# Designing a nanobody against a SnoaL-like domain protein

The target is a SnoaL-like domain protein from Microbacteriaceae: MATTETYDIYDAATVPPVVAQYMVAQGDGTDPETIAQAFTSDAHVNDEGIDYNGEDGVRAWLNKTVGESTYTTTLTGQRQDGPDKWTVIAHLEGDFPGGVVDLPFRFTLRGDKIAKLIIAF

The starting nanobody, numbered sequentially: EVQLQASGGGLVQAGGSLRLSCAASRSISSFIYMGWYRQAPGKQRELVASITGLDEINYPDSVKGRFAISRDNAENTVYLQMNSLKPEDTAVYYCNTQTYRGGEFWGQGTQVTVSS

In silico complex, binder last:
């Protein structure tokens, strides 16, 4: 069954700046401690089914994940799901059969910071 | 960091069925790819079924219509239902996954032997 989820074309100028900044920084060599400042002190991240909570959890997650990518990644979609909720779609291409997936990054913001980030299908 | 445990192999008569299971050590809901491969003695490993994180399923012609891949996110398990088995399906079957962070992981093989 094909998904019927609808997203606008991704445009970094139209998503909240902290969202756009995180999506670039995770893969461009930015120091994890600098990226951590984009998150609230009580932030919650779920990535690959693992929960990371608070400053220590987010730092551990960033140290583990920043710079890790073996797939070609293009940001292709965005959707505002609520006043402080945004989804960005990362289009991944790789050597696996089928070769293409669209992976949602689901943000909940508080002010100009990320309070929650869920990375899952 | 992902451990995969393949099971369910065995000896079966031609025309029979087997169901293979691949249990993952953590949630499969974020895996970008899960696949079953097989390798017969003297042959190269070949894909027999795959499912992406978006539930896009692929089969080679040699098994299409006979094999079905599925997943159960609640059990962290990927299945391969093998029907109408033939002697040429005899092989060691391996499960494989790829994660968003670029990890590729393989399970131990499980032997499937189809007697004529």
């Amino acid at each position: 069954m094909a998904t019927t989820e609808t997203y606008d074309i991704y445009d970094a100028a139209t998503v909240p700046p902290v969202v756009a900044q995180y999506m670039v920084a995770q893969g461009d060599g930015t120091d994890p401690e600098t990226i951590a400042q984009a998150f609230t002190s009580d932030a919650h991240v779920n990535d690959e089914g693992i929960d990371y909570n608070g400053e220590d959890g987010v730092r551990a997650w960033l140290n583990k994940t920043v710079g890790e990518s073996t797939y070609t990644t293009t940001l292709t979609g965005q959707r505002q799901d609520g006043p402080d909720k945004w989804t960005v779609i990362a289009h991944l291409e790789g050597d696996f059969p089928g070769g293409v997936v669209d992976l949602p990054f689901r943000f909940t913001l508080r002010g100009d910071k990320i309070a929650k980030l869920i990375i899952a299908f | 960091e992902v451990q995969l445990q393949a099971s369910g192999g065995g000896l079966v008569q031609a025309g029979g069925s087997l169901r293979l299971s691949c249990a993952a050590s953590r949630s499969i809901s974020s895996f970008i790819y899960m696949g079953w491969y097989r390798q017969a003695p003297g042959k190269q490993r070949e894909l027999v079924a795959s499912i992406t994180g978006l539930d896009e399923i692929n089969y080679p012609d040699s098994v299409k219509g006979r094999f079905a891949i599925s997943r159960d996110n609640a059990e962290n398990t990927v299945y391969l239902q093998m029907n109408s088995l033939k002697p040429e399906d005899t092989a060691v079957y391996y499960c494989n996954t790829q994660t968003y962070r670029g990890g590729e992981f393989w399970g131990q093989g499980t032997q499937v032997t189809v007697s004529s």

All structures and outcomes here are computed predictions, not experimental measurements.

## Round 1: Y33K and Y100N

With Y33K and Y100N, computed binding drops sharply. The binder's Tyr33 (CDR1) lay against the target's Phe96 and Pro97, and its Tyr100 (CDR3) against Leu92, Leu103, Phe105 and Ile119. Both rings leave nonpolar surfaces, but no reliable pose emerges to show which loss matters.

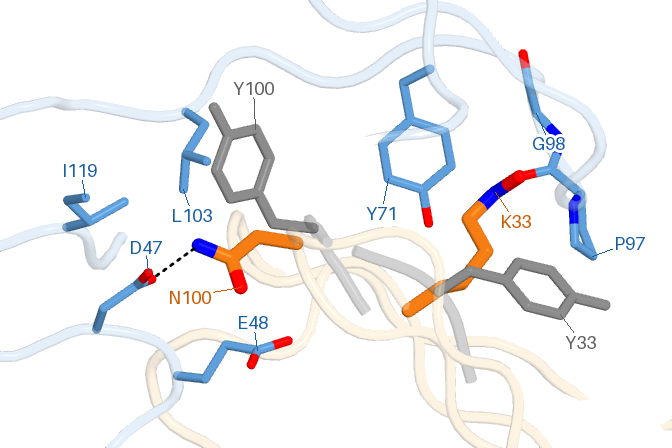
Y33K and Y100N near target Pro97, Leu103 and Ile119, with old side chains gray, new ones orange and target residues blue. The close-ups each come from a single predicted structure, whose polar contacts are dashed; a bond that most other predictions lack is treated as absent in the text.

## Round 2: F31V and T99N

The F31V and T99N pair is predicted to bind more weakly. Binder Phe31 only grazed the target's Phe121, whereas Thr99 hydrogen-bonded to its Glu48 and, through the backbone, Tyr71. Thr99 had more to lose, though the new complex is too uncertain to assign blame.

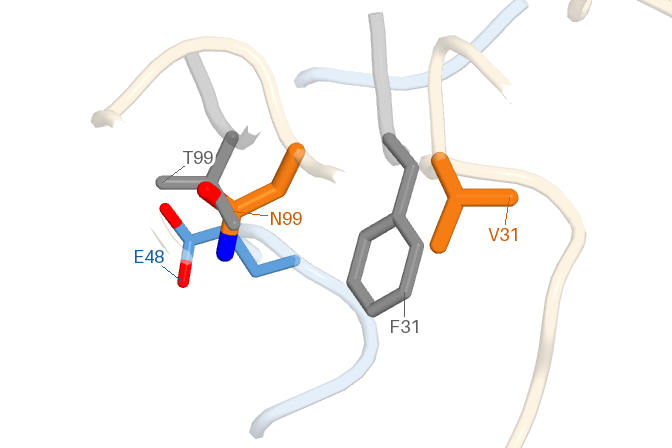
F31V and T99N with target Glu48.

## Round 3: S30T and G102N

S30T with G102N leaves predicted affinity about level. Binder Thr30 rests on the target's Glu48 as serine did. Asn102 in CDR3 adds hydrogen bonds to target Thr70, perhaps to little effect because such bonds merely replace ones to water.

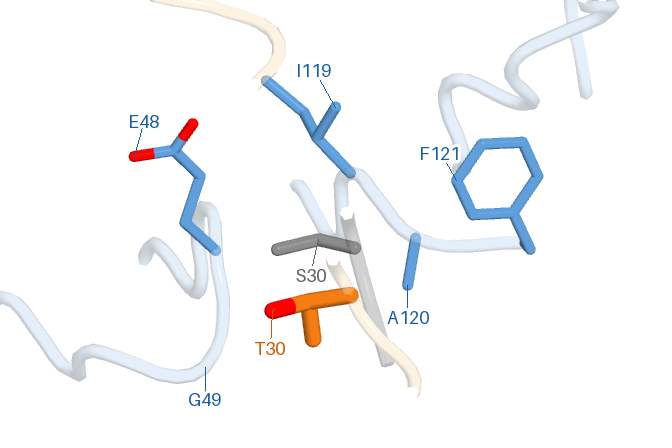
S30T beside target Glu48 and Gly49.

## Round 4: S50R and R101N

Predicted affinity decreases with S50R and R101N. The binder's Arg101 formed a salt bridge with target Asp47, which neutral asparagine cannot do, and a bulky arginine replaces Ser50 near target Pro97. Either could hurt, and the model cannot place this variant with confidence.

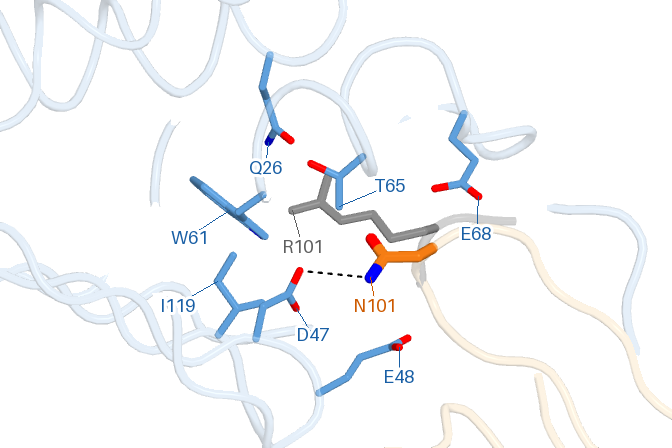
R101N near target Asp47, Glu48 and Thr65.

## Round 5: S29N and T52N

S29N and T52N raise computed binding, and this design becomes the current lead. In CDR2, Asn52 packs against the target's Val101, which threonine only brushed, and binder Ser50 settles onto target Pro97. Asn29 remains peripheral. A snugger CDR2 may explain the gain, but neither replacement is tested alone.

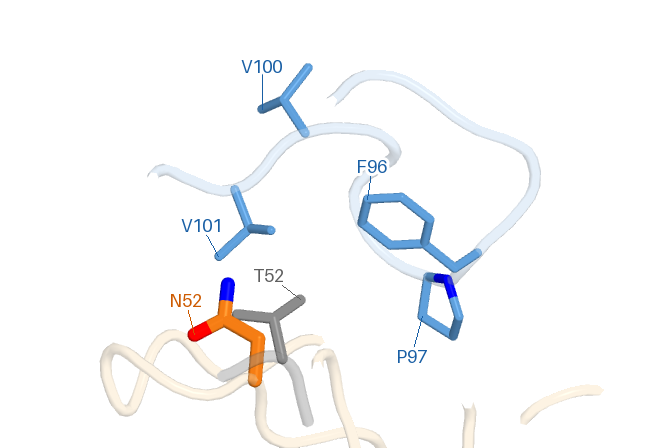
T52N beside target Pro97 and Val101.

## Round 6: L54N

L54N is predicted to bind far more tightly and is carried forward. Binder Asn54 keeps leucine's contacts with the target's Val101, Asp102 and Phe121 and adds a hydrogen bond to the Asp102 backbone. The amide probably satisfies an exposed polar group on that strand, which leucine cannot.

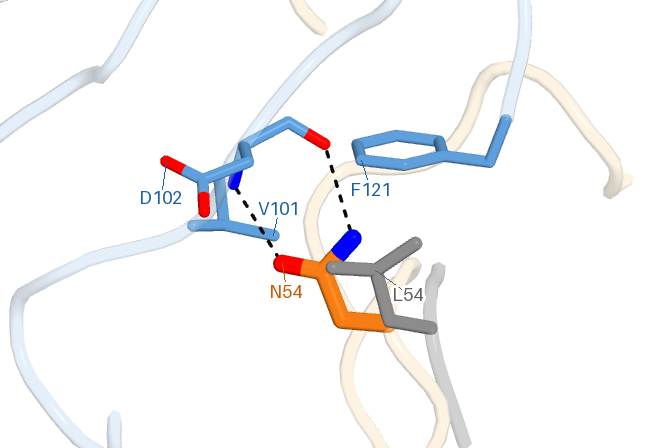
L54N with target Val101, Asp102 and Phe121.

## Round 7: R26H and N29M

R26H with N29M is inferior by the score. In the current lead, binder Arg26 hydrogen-bonds to the backbone of target Glu48, a bond the shorter histidine loses. Met29 keeps the main-chain bond that Asn29 now makes with target Phe121, so position 26 is the likelier cause.

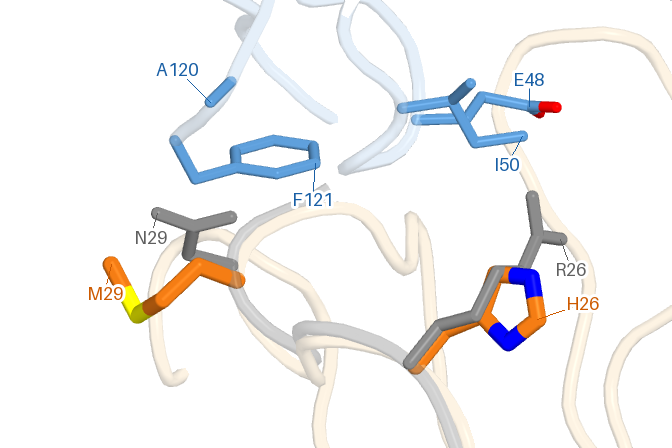
R26H and N29M near target Glu48, Ile50 and Phe121.

## Round 8: I32K and R101T

Computed binding goes down steeply with I32K and R101T. Binder Ile32 sat among the target's Tyr71, Phe96, Val101 and Phe121, while lysine holds only Phe96. Thr101 gives up the salt bridge to target Asp47, and the pose shifts. A charge in a greasy site and a lost ion pair could both contribute.

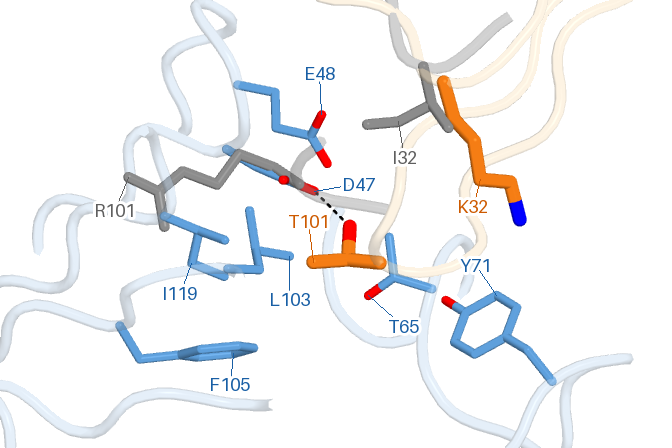
I32K and R101T near target Asp47, Glu48 and Tyr71, with the old binder laid onto the new pose.

## Round 9: G53E

G53E alone gives a large decrease in predicted affinity. The glutamate presses on the target's Val101 and Phe121, which glycine scarcely met, while binder Ile32, Tyr33 and Ser50 each lose a contact. A side chain here seems to wedge its neighbours away, and this CDR2 turn may also need glycine's flexibility.

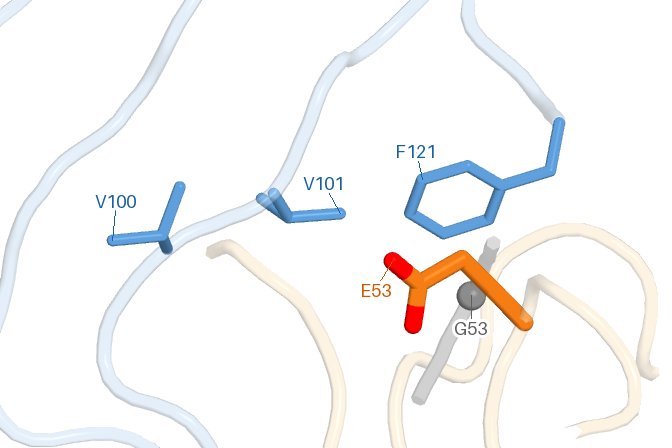
G53E against target Val101 and Phe121.

## Round 10: D55G

D55G makes no real difference to computed binding. Neither aspartate nor glycine at this CDR2 position keeps a steady hold on the target, so there is little to gain or lose.

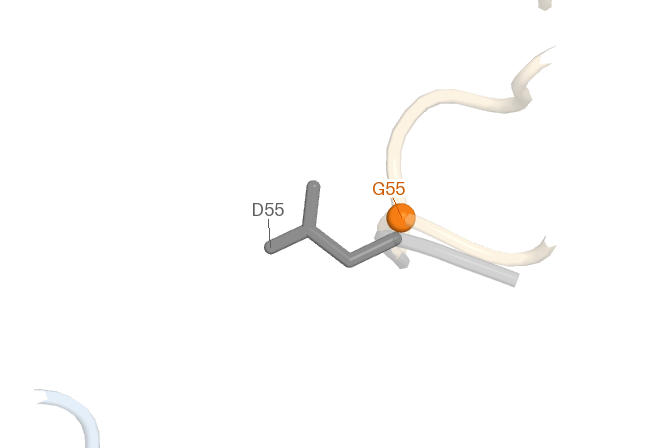
D55G, with no target residue close enough to be drawn.

## Round 11: I32W and Y100L

The design with I32W and Y100L is predicted to bind much more weakly. Binder Trp32 reaches the target's Leu92, but Leu100 lets go of Leu92, Leu103, Phe105 and Ile119. Binder Tyr33, Ser50 and Asn54 also shed contacts, suggesting that tryptophan may be too bulky for its site.

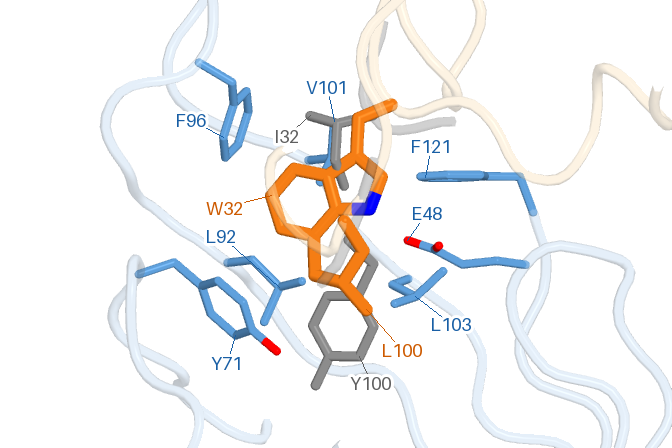
I32W and Y100L among target Tyr71, Leu92, Phe96 and Leu103.

## Round 12: N29L and N54L

N29L with N54L is far inferior by the score. Binder Leu29 retains the backbone bond to target Phe121, but Leu54 loses the bond to Asp102 and the contact with Val101, and the pose moves. This mirrors round 6 and supports the value of the amide.

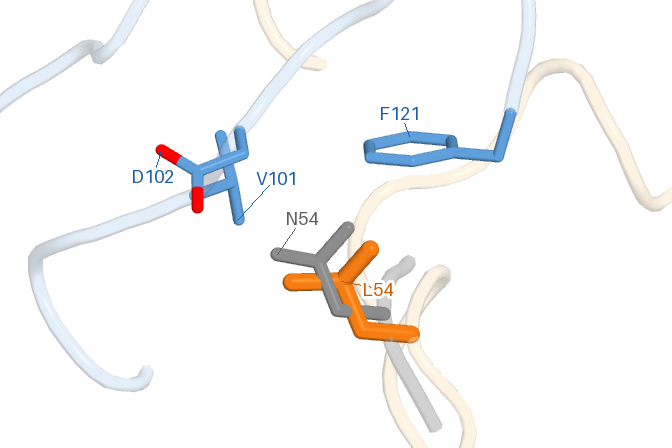
N54L beside target Val101, Asp102 and Phe121.

## Round 13: N29I and Y100N

Predicted affinity holds roughly steady with N29I and Y100N. Binder Asn100 surrenders most of tyrosine's packing but hydrogen-bonds to target Asp47, while Ile29 gains contact with target Ala120. These gains may offset the loss. Tyr100 is therefore replaceable in this setting, and the drop in round 1 may reflect Y33K or the different parent design.

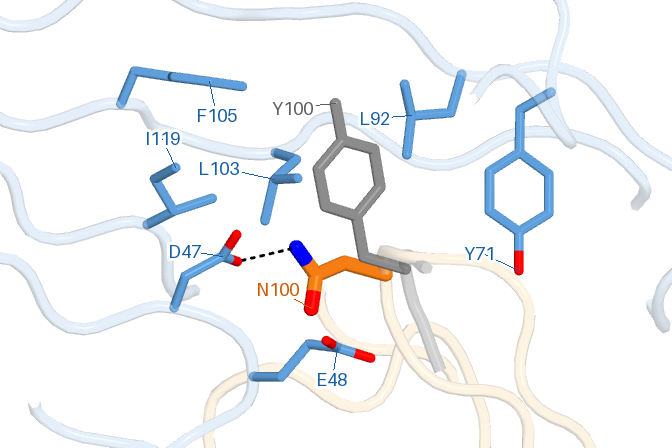
Y100N near target Asp47, Leu92 and Leu103.

## Round 14: S30Q and N52L

S30Q and N52L send computed binding far down. Binder Gln30 extends to the target's Gly49 and Ala120, but Leu52 leaves its Val101. The nanobody shifts, and its Ile32, Tyr33 and Ser50 lose contacts. Either crowding at 30 or a poor fit at 52 could be responsible.

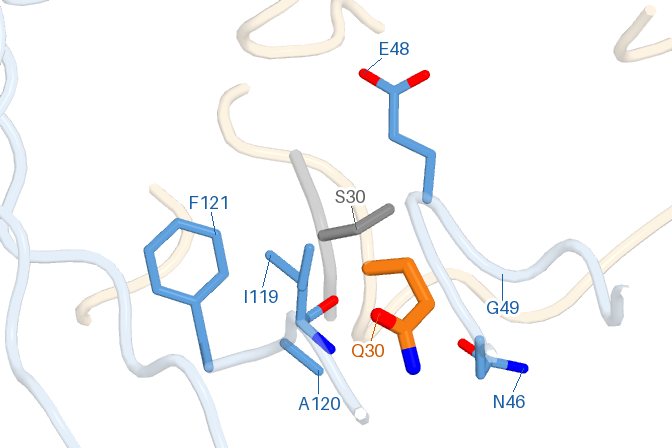
S30Q near target Glu48, Gly49 and Ala120.

## Round 15: E56I

With E56I, predicted binding is essentially unchanged. Binder Glu56 only skimmed the target's Val100, and isoleucine finds no lasting partner. Binder Ile32 slips off target Tyr71 at no apparent cost.

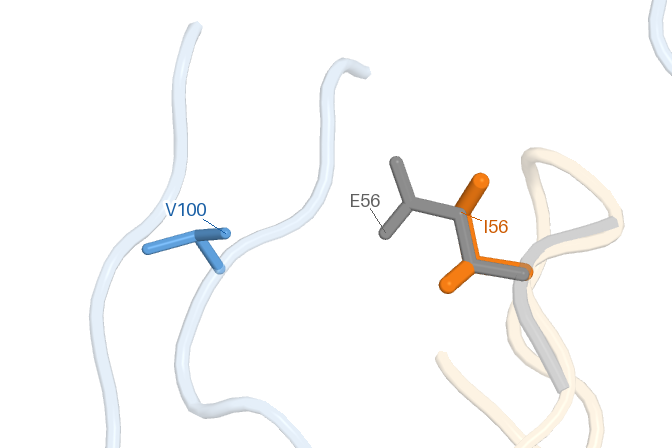
E56I near target Val100.

## Round 16: G53L and T99I

Predicted affinity decreases greatly with G53L and T99I, and no dependable pose is found. Isoleucine lacks the hydroxyl that binder Thr99 offered the target's Glu48, and leucine may crowd its Val101 and Phe121. Their separate effects are unknown.

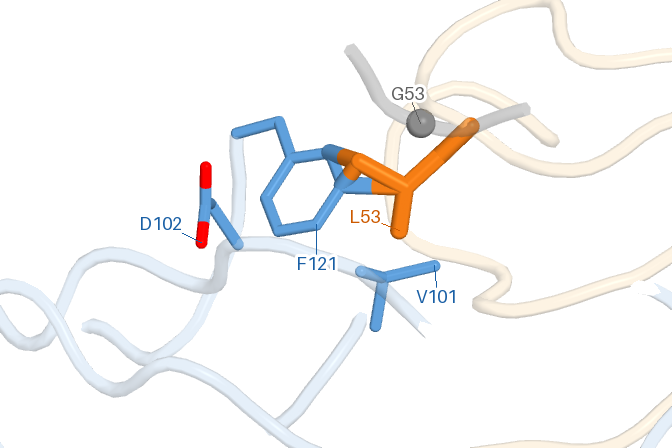
G53L beside target Val101 and Phe121.

## Round 17: N29L and G53F

N29L plus G53F is predicted to bind far more weakly. Binder Leu29 again keeps its backbone bond. Phe53 lies against the target's Val101 and Phe121, but the pose shifts and binder Arg26, Ile32 and Tyr33 lose contacts. Since even a hydrophobic ring fares poorly, space seems to matter more here than charge.

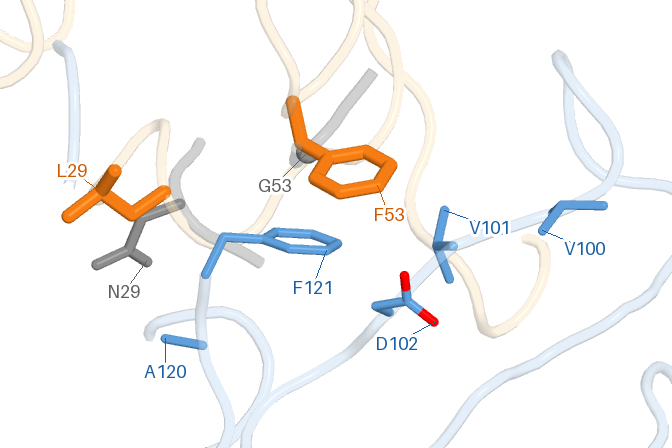
N29L and G53F near target Val101, Ala120 and Phe121.

## Round 18: I32V and E56I

Computed binding goes up with I32V and E56I, and both are kept. Binder Val32 releases the target's Tyr71 but holds Phe96, Val101 and Phe121. Binder Arg26, Gln98 and Thr99 gain packing, while Tyr33 and Ser50 lose some and Gln98 loses a hydrogen bond. E56I was neutral alone, so the smaller valine probably drives the gain, though the contacts do not clearly show why.

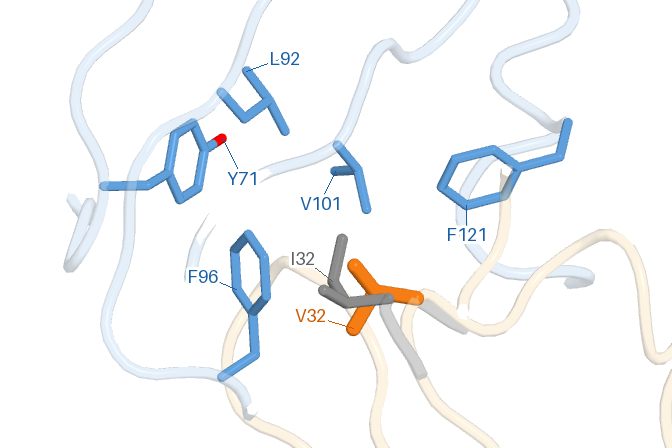
I32V among target Tyr71, Phe96, Val101 and Phe121.

## The final design

The round 18 design is the best overall. It carries S29N, I32V, T52N, L54N and E56I, has a confidently modelled interface, and is predicted to bind far more tightly than the starting nanobody.

Its sequence is: EVQLQASGGGLVQAGGSLRLSCAASRSINSFVYMGWYRQAPGKQRELVASINGNDIINYPDSVKGRFAISRDNAENTVYLQMNSLKPEDTAVYYCNTQTYRGGEFWGQGTQVTVSS

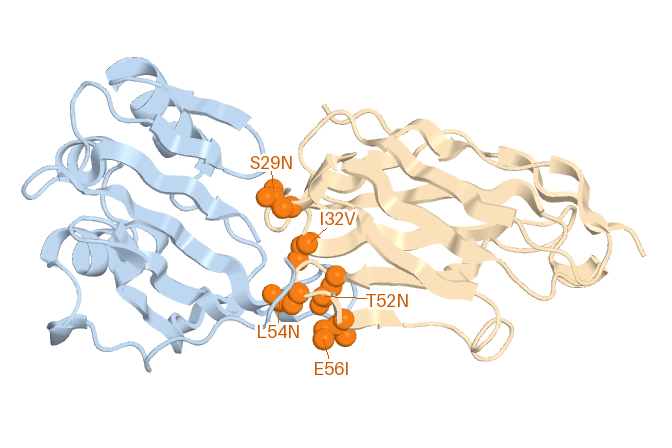
The final complex, with the target pale blue, the binder pale orange and side chains that differ from the start as orange spheres.

## What this target wants

The predictions favor a compact hydrophobic residue at binder position 32, facing the target's Phe96, Val101 and Phe121, with Tyr33 kept against Pro97. In CDR2 they favor Asn52, Gly53 and, most clearly, Asn54, whose amide bonds to the backbone of target Asp102.

The target's acidic Asp47 and Glu48 appear to suit hydrogen-bond donors and positive charge, supplied by binder Arg26, Thr99 and Arg101, although each was only replaced as part of a pair. Binder Tyr100 covers target Leu92, Leu103 and Ile119, but asparagine can stand in for it in at least one setting. Position 29 binds mainly through its backbone, and 55 and 56 tolerate the replacements tried.

The predictions argue against adding a large side chain at 53, restoring leucine at 54 and, less certainly, putting bulk or charge at 32. Extra contact at one position is of little use when it unseats the neighbouring loops.